Q: An aspartate sits among the hydrophobic side chains of this site on SarX, a transcriptional regulator from Staphylococcus aureus. How does the starting minibinder meet it?

The target is: MNTEKLETLLGFYKQYKALSEYIDKKYKLSLNDLAVLDLTMKHCKDEKVLMQSFLKTAMDELDLSRTKLLVSIRRLIEKERLSKVRSSKDERKIYIYLNNDDISKFNALFEDVEQFLNI

The starting binder is: MKKSKAEKEFSLTARVLLPKAVKRFFERLAKGEDKEELERIADILVQAIEAVENGDSAEVFKLLKKI

Predicted complex (target, then binder):
């Protein structure tokens, strides 16, 4: 195994650990929560999306279990970074979406991560 | 020196998924798993790091699927 490759991989991993610690201290969020939020910006920004549909997409794209995703989604809703609404027509249907405040908070978080990573 | 990438997109998802794959690589390496397979994976991960630093998130996702 090439030492240069190992040094590159290790340096990148250390940056990840540093970011994880920073986000945990400042926002009380995990890096998985950031990935889930990023996905909501892609799929839920312009329209509400059925929770079950989002979960299928997120399980595939993030390689996370349904249980871990539900924990993340609940935490994000509790912290007012993601919104949900129950269907008036069918109470079994839950939609997720981003209101203006959610989007504003994401943009601030995104900028902070960009600054932390010096990009 | 950190590369700056202005003409490509930045992705939080790619910035989360790639380090997780690197962590798994080191865990498998420490367990003494198949060295030929781990060499293949290391090559992919180095390419993915270059891609993420250039803002090519689509390339990162393609590369990670090969692991």
């Amino acid at each position: 195994m090439n030492t240069e490759k190992l040094e590159t991989l290790l340096g990148f991993y250390k940056q990840y650990k540093a970011l994880s610690e920073y986000i945990d201290k400042k926002y009380k969020l995990s890096l998985n929560d950031l990935a889930v939020l990023d996905l909501t910006m892609k799929h839920c920004k312009d329209e509400k999306v059925l929770m079950q549909s989002f979960l299928k997409t997120a399980m595939d794209e993030l390689d996370l279990s349904r249980t871990k995703l539900l924990v993340s989604i609940r935490r994000l809703i509790e912290k007012e970074r993601l919104s949900k609404v129950r269907s008036s027509k069918d109470e079994r249907k839950i939609y997720i979406y981003l209101n203006n405040d959610d989007i504003s908070k994401f943009n601030a978080l995104f900028e902070d991560v960009e600054q932390f990573l010096n990009i | 020196m950190k590369k700056s990438k202005a003409e490509k997109e930045f992705s939080l998802t790619a910035r989360v998924l790639l380090p997780k794959a690197v962590k798994r690589f080191f865990e498998r390496l420490a367990k003494g798993e198949d060295k030929e397979e781990l060499e293949r994976i290391a090559d992919i991960l180095v390419q993915a790091i270059e891609a993420v630093e250039n803002g090519d998130s689509a390339e990162v996702f393609k590369l990670l699927k090969k692991i």

A: That aspartate, target D38, hydrogen-bonds to binder S11, T13 and the backbone of L12. Nearby, binder F10 and L12 lie against target F110 and V113. The binder's first two helices cover target L9 and F12, while its E39 and D43 form salt bridges with target K5. Every structure and binding effect here is computed, not measured.

Q: What does P19->V/V22->Y/I49->T do to the binder?

A: It ranks slightly better and becomes the incumbent, the design to beat. In the first helix, Y22 extends from target L9 to F12 and Y13, while V19 keeps target Y16 but leaves F12. In the second, T49 keeps target F12 and loses L9. The tyrosine's reach may offset those losses, but no mutation is isolated.

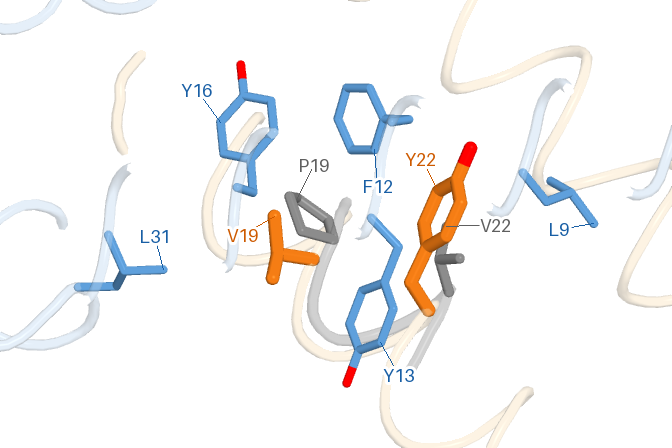
P19->V/V22->Y beside target L9, F12, Y13 and Y16, with old side chains gray, new ones orange and target residues blue. Throughout, dashed lines are the polar contacts of just the one model drawn; the text follows the consensus of the predictions, so the two can differ.

Q: And R15->F alone, in the first helix?

A: The ranking hardly moves, so the incumbent stays. Arginine touches and hydrogen-bonds to target Y16; phenylalanine gives up the bond but meets target Y16, L19 and L117. The added hydrophobic contact may just balance the polar loss.

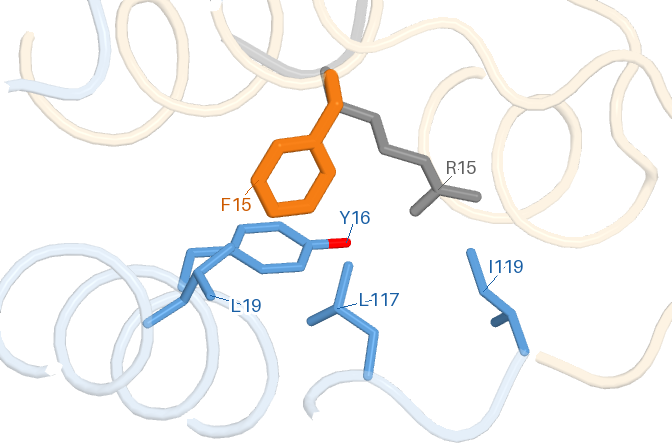
R15->F with target Y16, L19, L117 and I119.

Q: What about F10->H/K20->V/D43->W?

A: This is predicted to impair binding severely. In the incumbent, loop residue F10 rests on target F110, E114, L117 and I119, K20 bonds to the backbone of target L62 and D63, and D43 pairs with target K5. The variant cannot be placed reliably, so its contacts explain nothing.

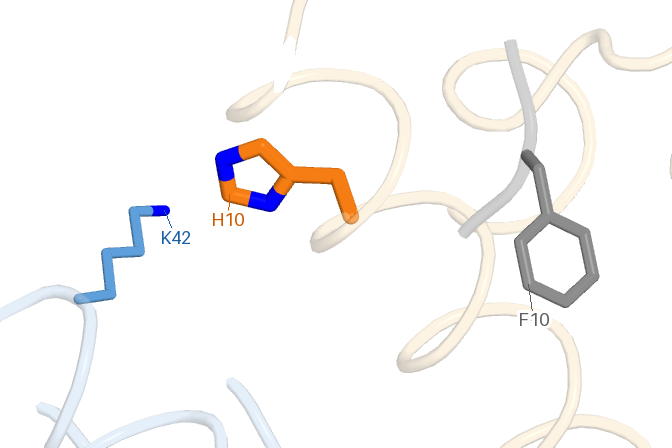
F10->H near target K42, with the old binder laid onto the new pose.

Q: How does L18->E/K20->D/E39->W fare?

A: It ranks far worse, and its placement is also uncertain. A charge replaces the leucine against target F12, the lysine that bonds to target backbone turns acidic, and the glutamate paired with target K5 becomes aromatic. Any of these could be costly.

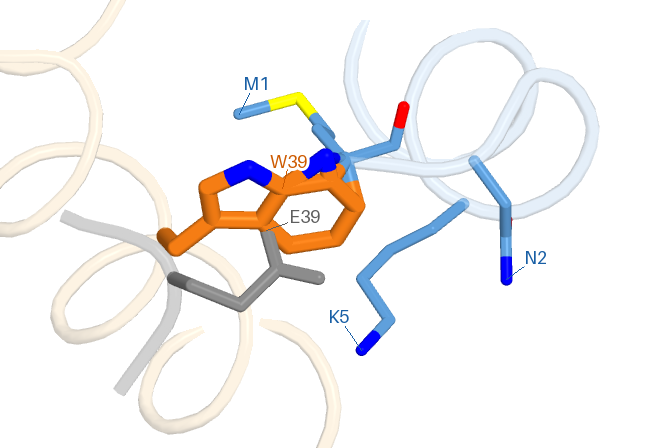
E39->W with target M1, N2 and K5.

Q: What happens with V16->F/F26->I/E39->Q/T49->F?

A: The modelled interface deteriorates sharply. Binder F16 adds target N32, L62 and L64 to valine's L31 and A35, and F49 still meets target F12. However, I26 loses the ring's contacts with target L9, L10 and Y13, and neutral Q39 lacks the salt bridge. The gains apparently cannot cover the losses.

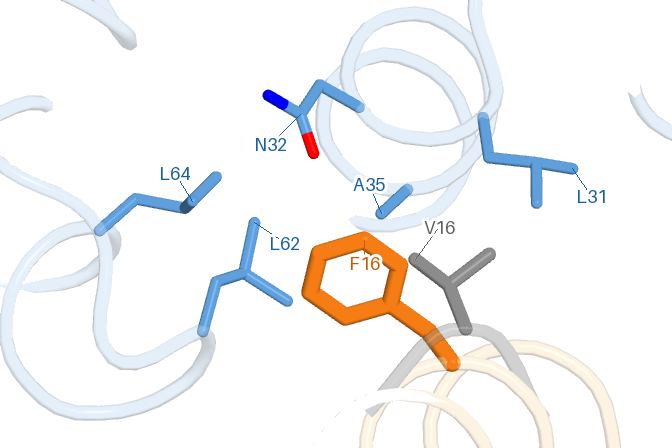
V16->F among target L31, N32, A35, L62 and L64.

Q: And T13->I/E39->R/T49->V?

A: That is expected to hurt greatly. Binder T13 hydrogen-bonds to target D38 and the backbone of A35; isoleucine, lacking a hydroxyl, only leans on target D38, L39, K42 and L62. R39 reverses the charge that suits target K5, while V49 keeps target F12. The lost polar pairings are plausible causes.

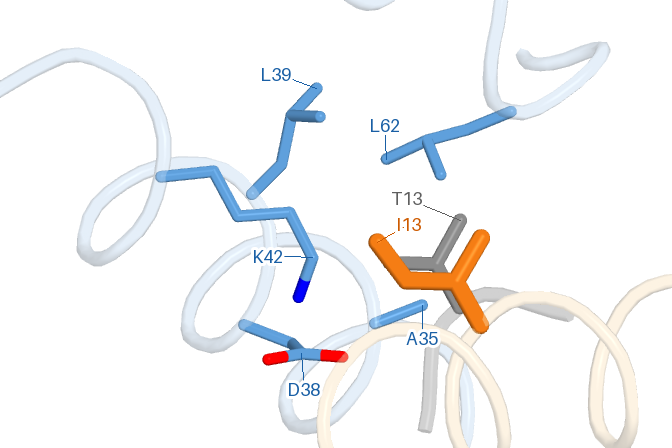
T13->I with target A35, D38, L39, K42 and L62.

Q: What comes of K3->L/V19->P/Y22->V/T49->I?

A: Predicted binding is about unchanged, and the incumbent stands. Apart from L3, which has no lasting target contact, this is the starting sequence. V22 gives up target F12 and Y13, while P19 regains target F12 and I49 target L9, perhaps an even trade.

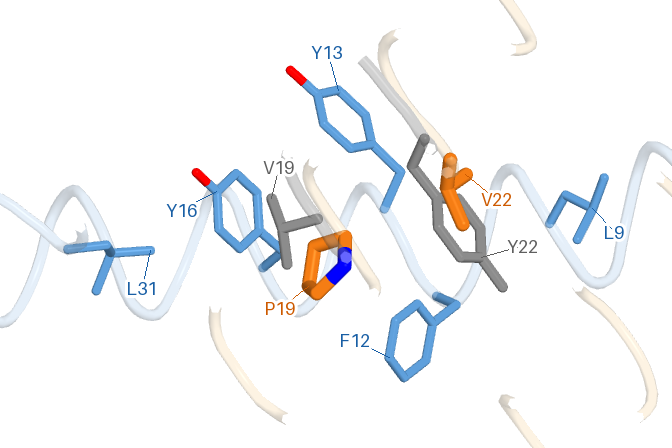
V19->P/Y22->V beside target L9, F12, Y13 and Y16.

Q: How about R15->I/V19->F/T49->V?

A: The variant ranks worse. F19 spreads from target Y16 to F12, L19 and L31, and V49 stays on target F12, but I15 loses the bond to target Y16 and only grazes L117. More contact at binder position 19 may not replace what position 15 supplies.

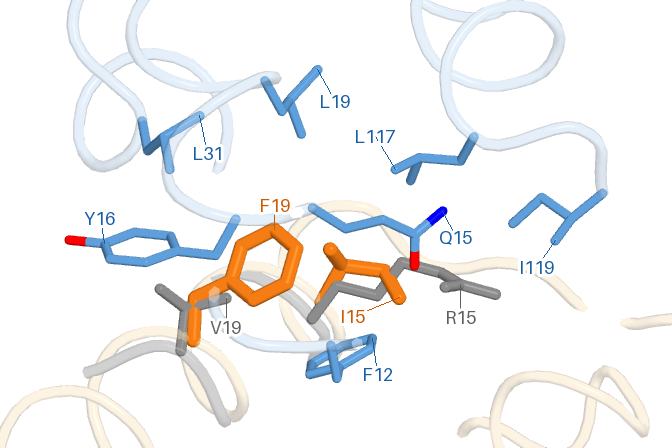
V19->F/R15->I with target F12, Y16, L19, L31 and L117.

Q: And K8->R/R15->F/V19->G/T49->I?

A: The modelled interface improves, making this the incumbent. F15 trades arginine's hydrogen bond for contact with target F12, Y16, L19 and L117, while G19 merely brushes the surface where valine meets target Y16. Binder position 8 stays unengaged, and I49 keeps target F12. Since R15->F alone is neutral and misses F12, glycine may make room for the ring, though that is an inference.

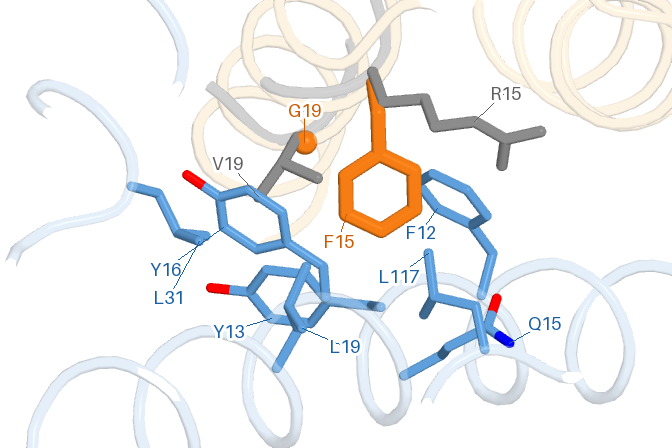
R15->F/V19->G with target F12, Y13, Y16, L19 and L117.

Q: What does K3->L/K5->E/K23->E do?

A: It is expected neither to help nor to hurt, and is set aside. Binder loop positions 3 and 5 have no steady partner before or after. E23 keeps target Y13 and adds Y16 and a salt bridge to target K17, yet these contacts bring no evident gain.

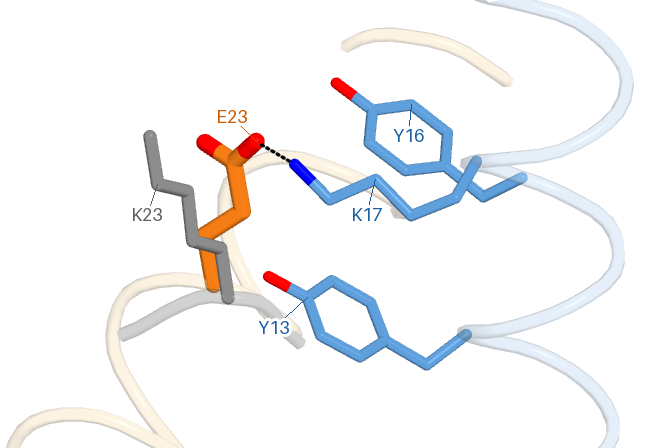
K23->E with target Y13, Y16 and K17.

Q: And M1->N/E7->Q/F10->G, in the binder's opening loop?

A: It ranks level with the incumbent, which stays. Positions 1 and 7 remain unengaged. G10 gives up the ring's contacts with target F110, L117 and I119, but its backbone bonds to target D38. The ring seems dispensable here, possibly because new polar contacts compensate.

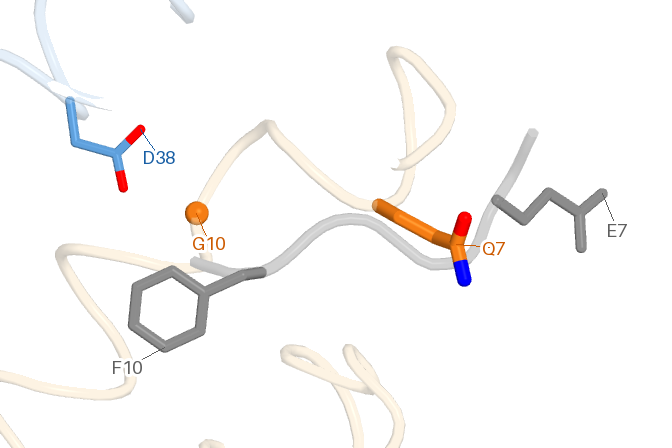
F10->G/E7->Q with target D38, the old binder laid onto the new pose.

Q: What about Y22->V by itself?

A: It is predicted to improve binding slightly and is carried forward. Valine keeps target L9 and Y13 and releases F12, while binder F25 gains target L6 and binder V46 gains target K5. With binder F15 already on target F12, the smaller residue may let the helices settle closer.

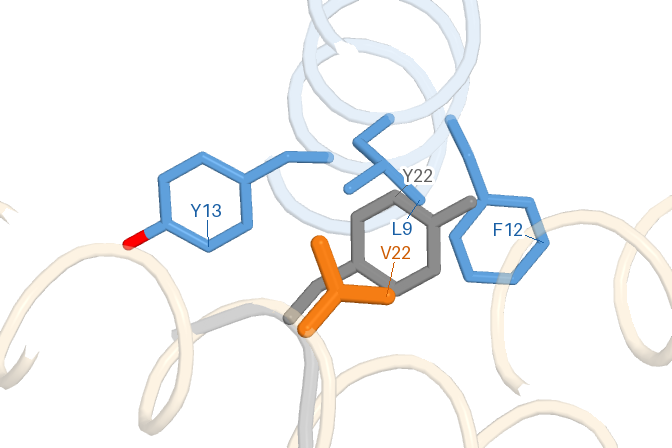
Y22->V beside target L9, F12 and Y13.

Q: How does L38->Y/E39->I/F61->E compare?

A: It is expected to hurt. Binder position 38 only skims target M1 either way, and position 61, in the third helix, has no stable target contact. I39 still touches target M1 but loses the bond to its backbone and the salt bridge to target K5. That loss is a plausible cause, though effects on the binder's fold cannot be excluded.

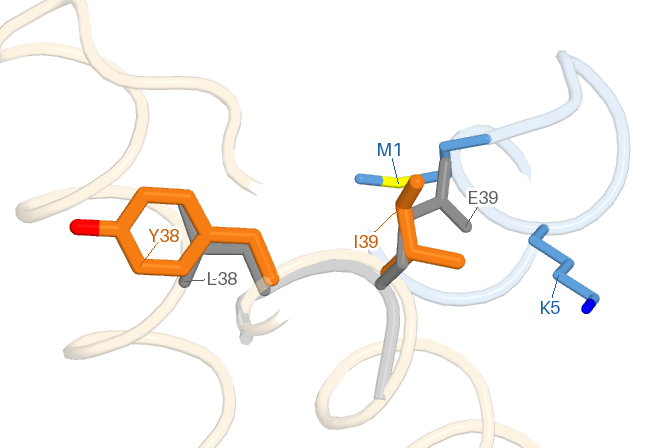
E39->I/L38->Y with target M1 and K5.

Q: And F10->I/G19->W/K20->Y/V46->W?

A: The modelled interface deteriorates. Unlike glycine, W19 lies across target F12, Y16, L19, L31 and L117, and Y20 adds target Y16 while still bonding to N32. But binder F15 loses target Y16 and L19, suggesting that the rings compete. I10 also drops target V113 and L117, and W46 swaps target L9 for E4.

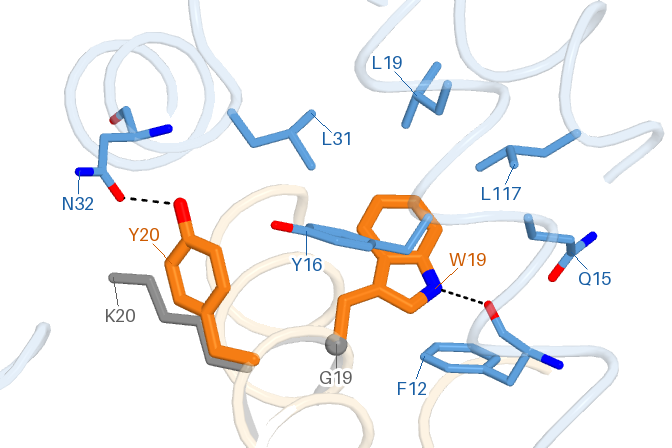
G19->W/K20->Y with target F12, Y16, L19, L31, N32 and L117.

Q: Which design comes out best overall?

A: The incumbent after Y22->V: MKKSKAEREFSLTAFVLLGKAVKRFFERLAKGEDKEELERIADILVQAIEAVENGDSAEVFKLLKKI

It ranks far better than the start, with a confidently predicted interface. Its net mutations are K8->R/R15->F/P19->G, since positions 22 and 49 are back to their starting residues.

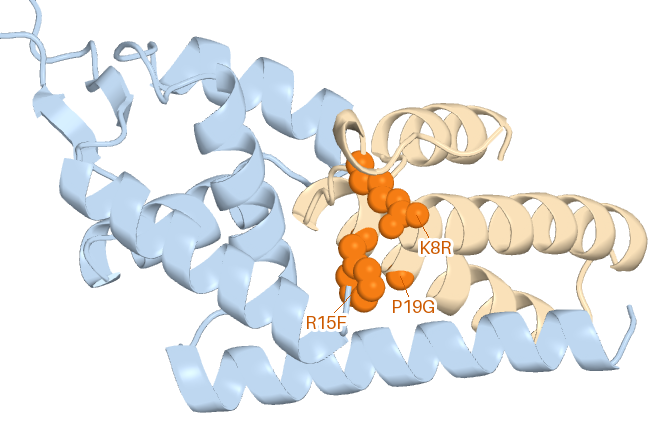
The final complex, with the target pale blue, the binder pale orange and side chains that differ from the start as orange spheres.

Q: So what does this target want from a binder?

A: The predictions favor hydrogen-bond donors around target D38, supplied by binder S11, T13 and backbone, with a hydrophobic L12 against target F106, F110 and V113. They favor an aromatic at binder position 15 for target F12, Y16, L19 and L117, in combination with glycine at 19. Around target L9 they favor hydrophobic binder residues: a compact V22, plus F25, F26, V46 and I49. Acidic binder E39 and D43 complement target K5.

They argue against large rings at binder position 19 and against replacing binder T13, F26 or E39, although each warning comes from variants with several mutations. Adding contacts does not by itself improve predicted binding, so a larger side chain has to be weighed against what its neighbors lose.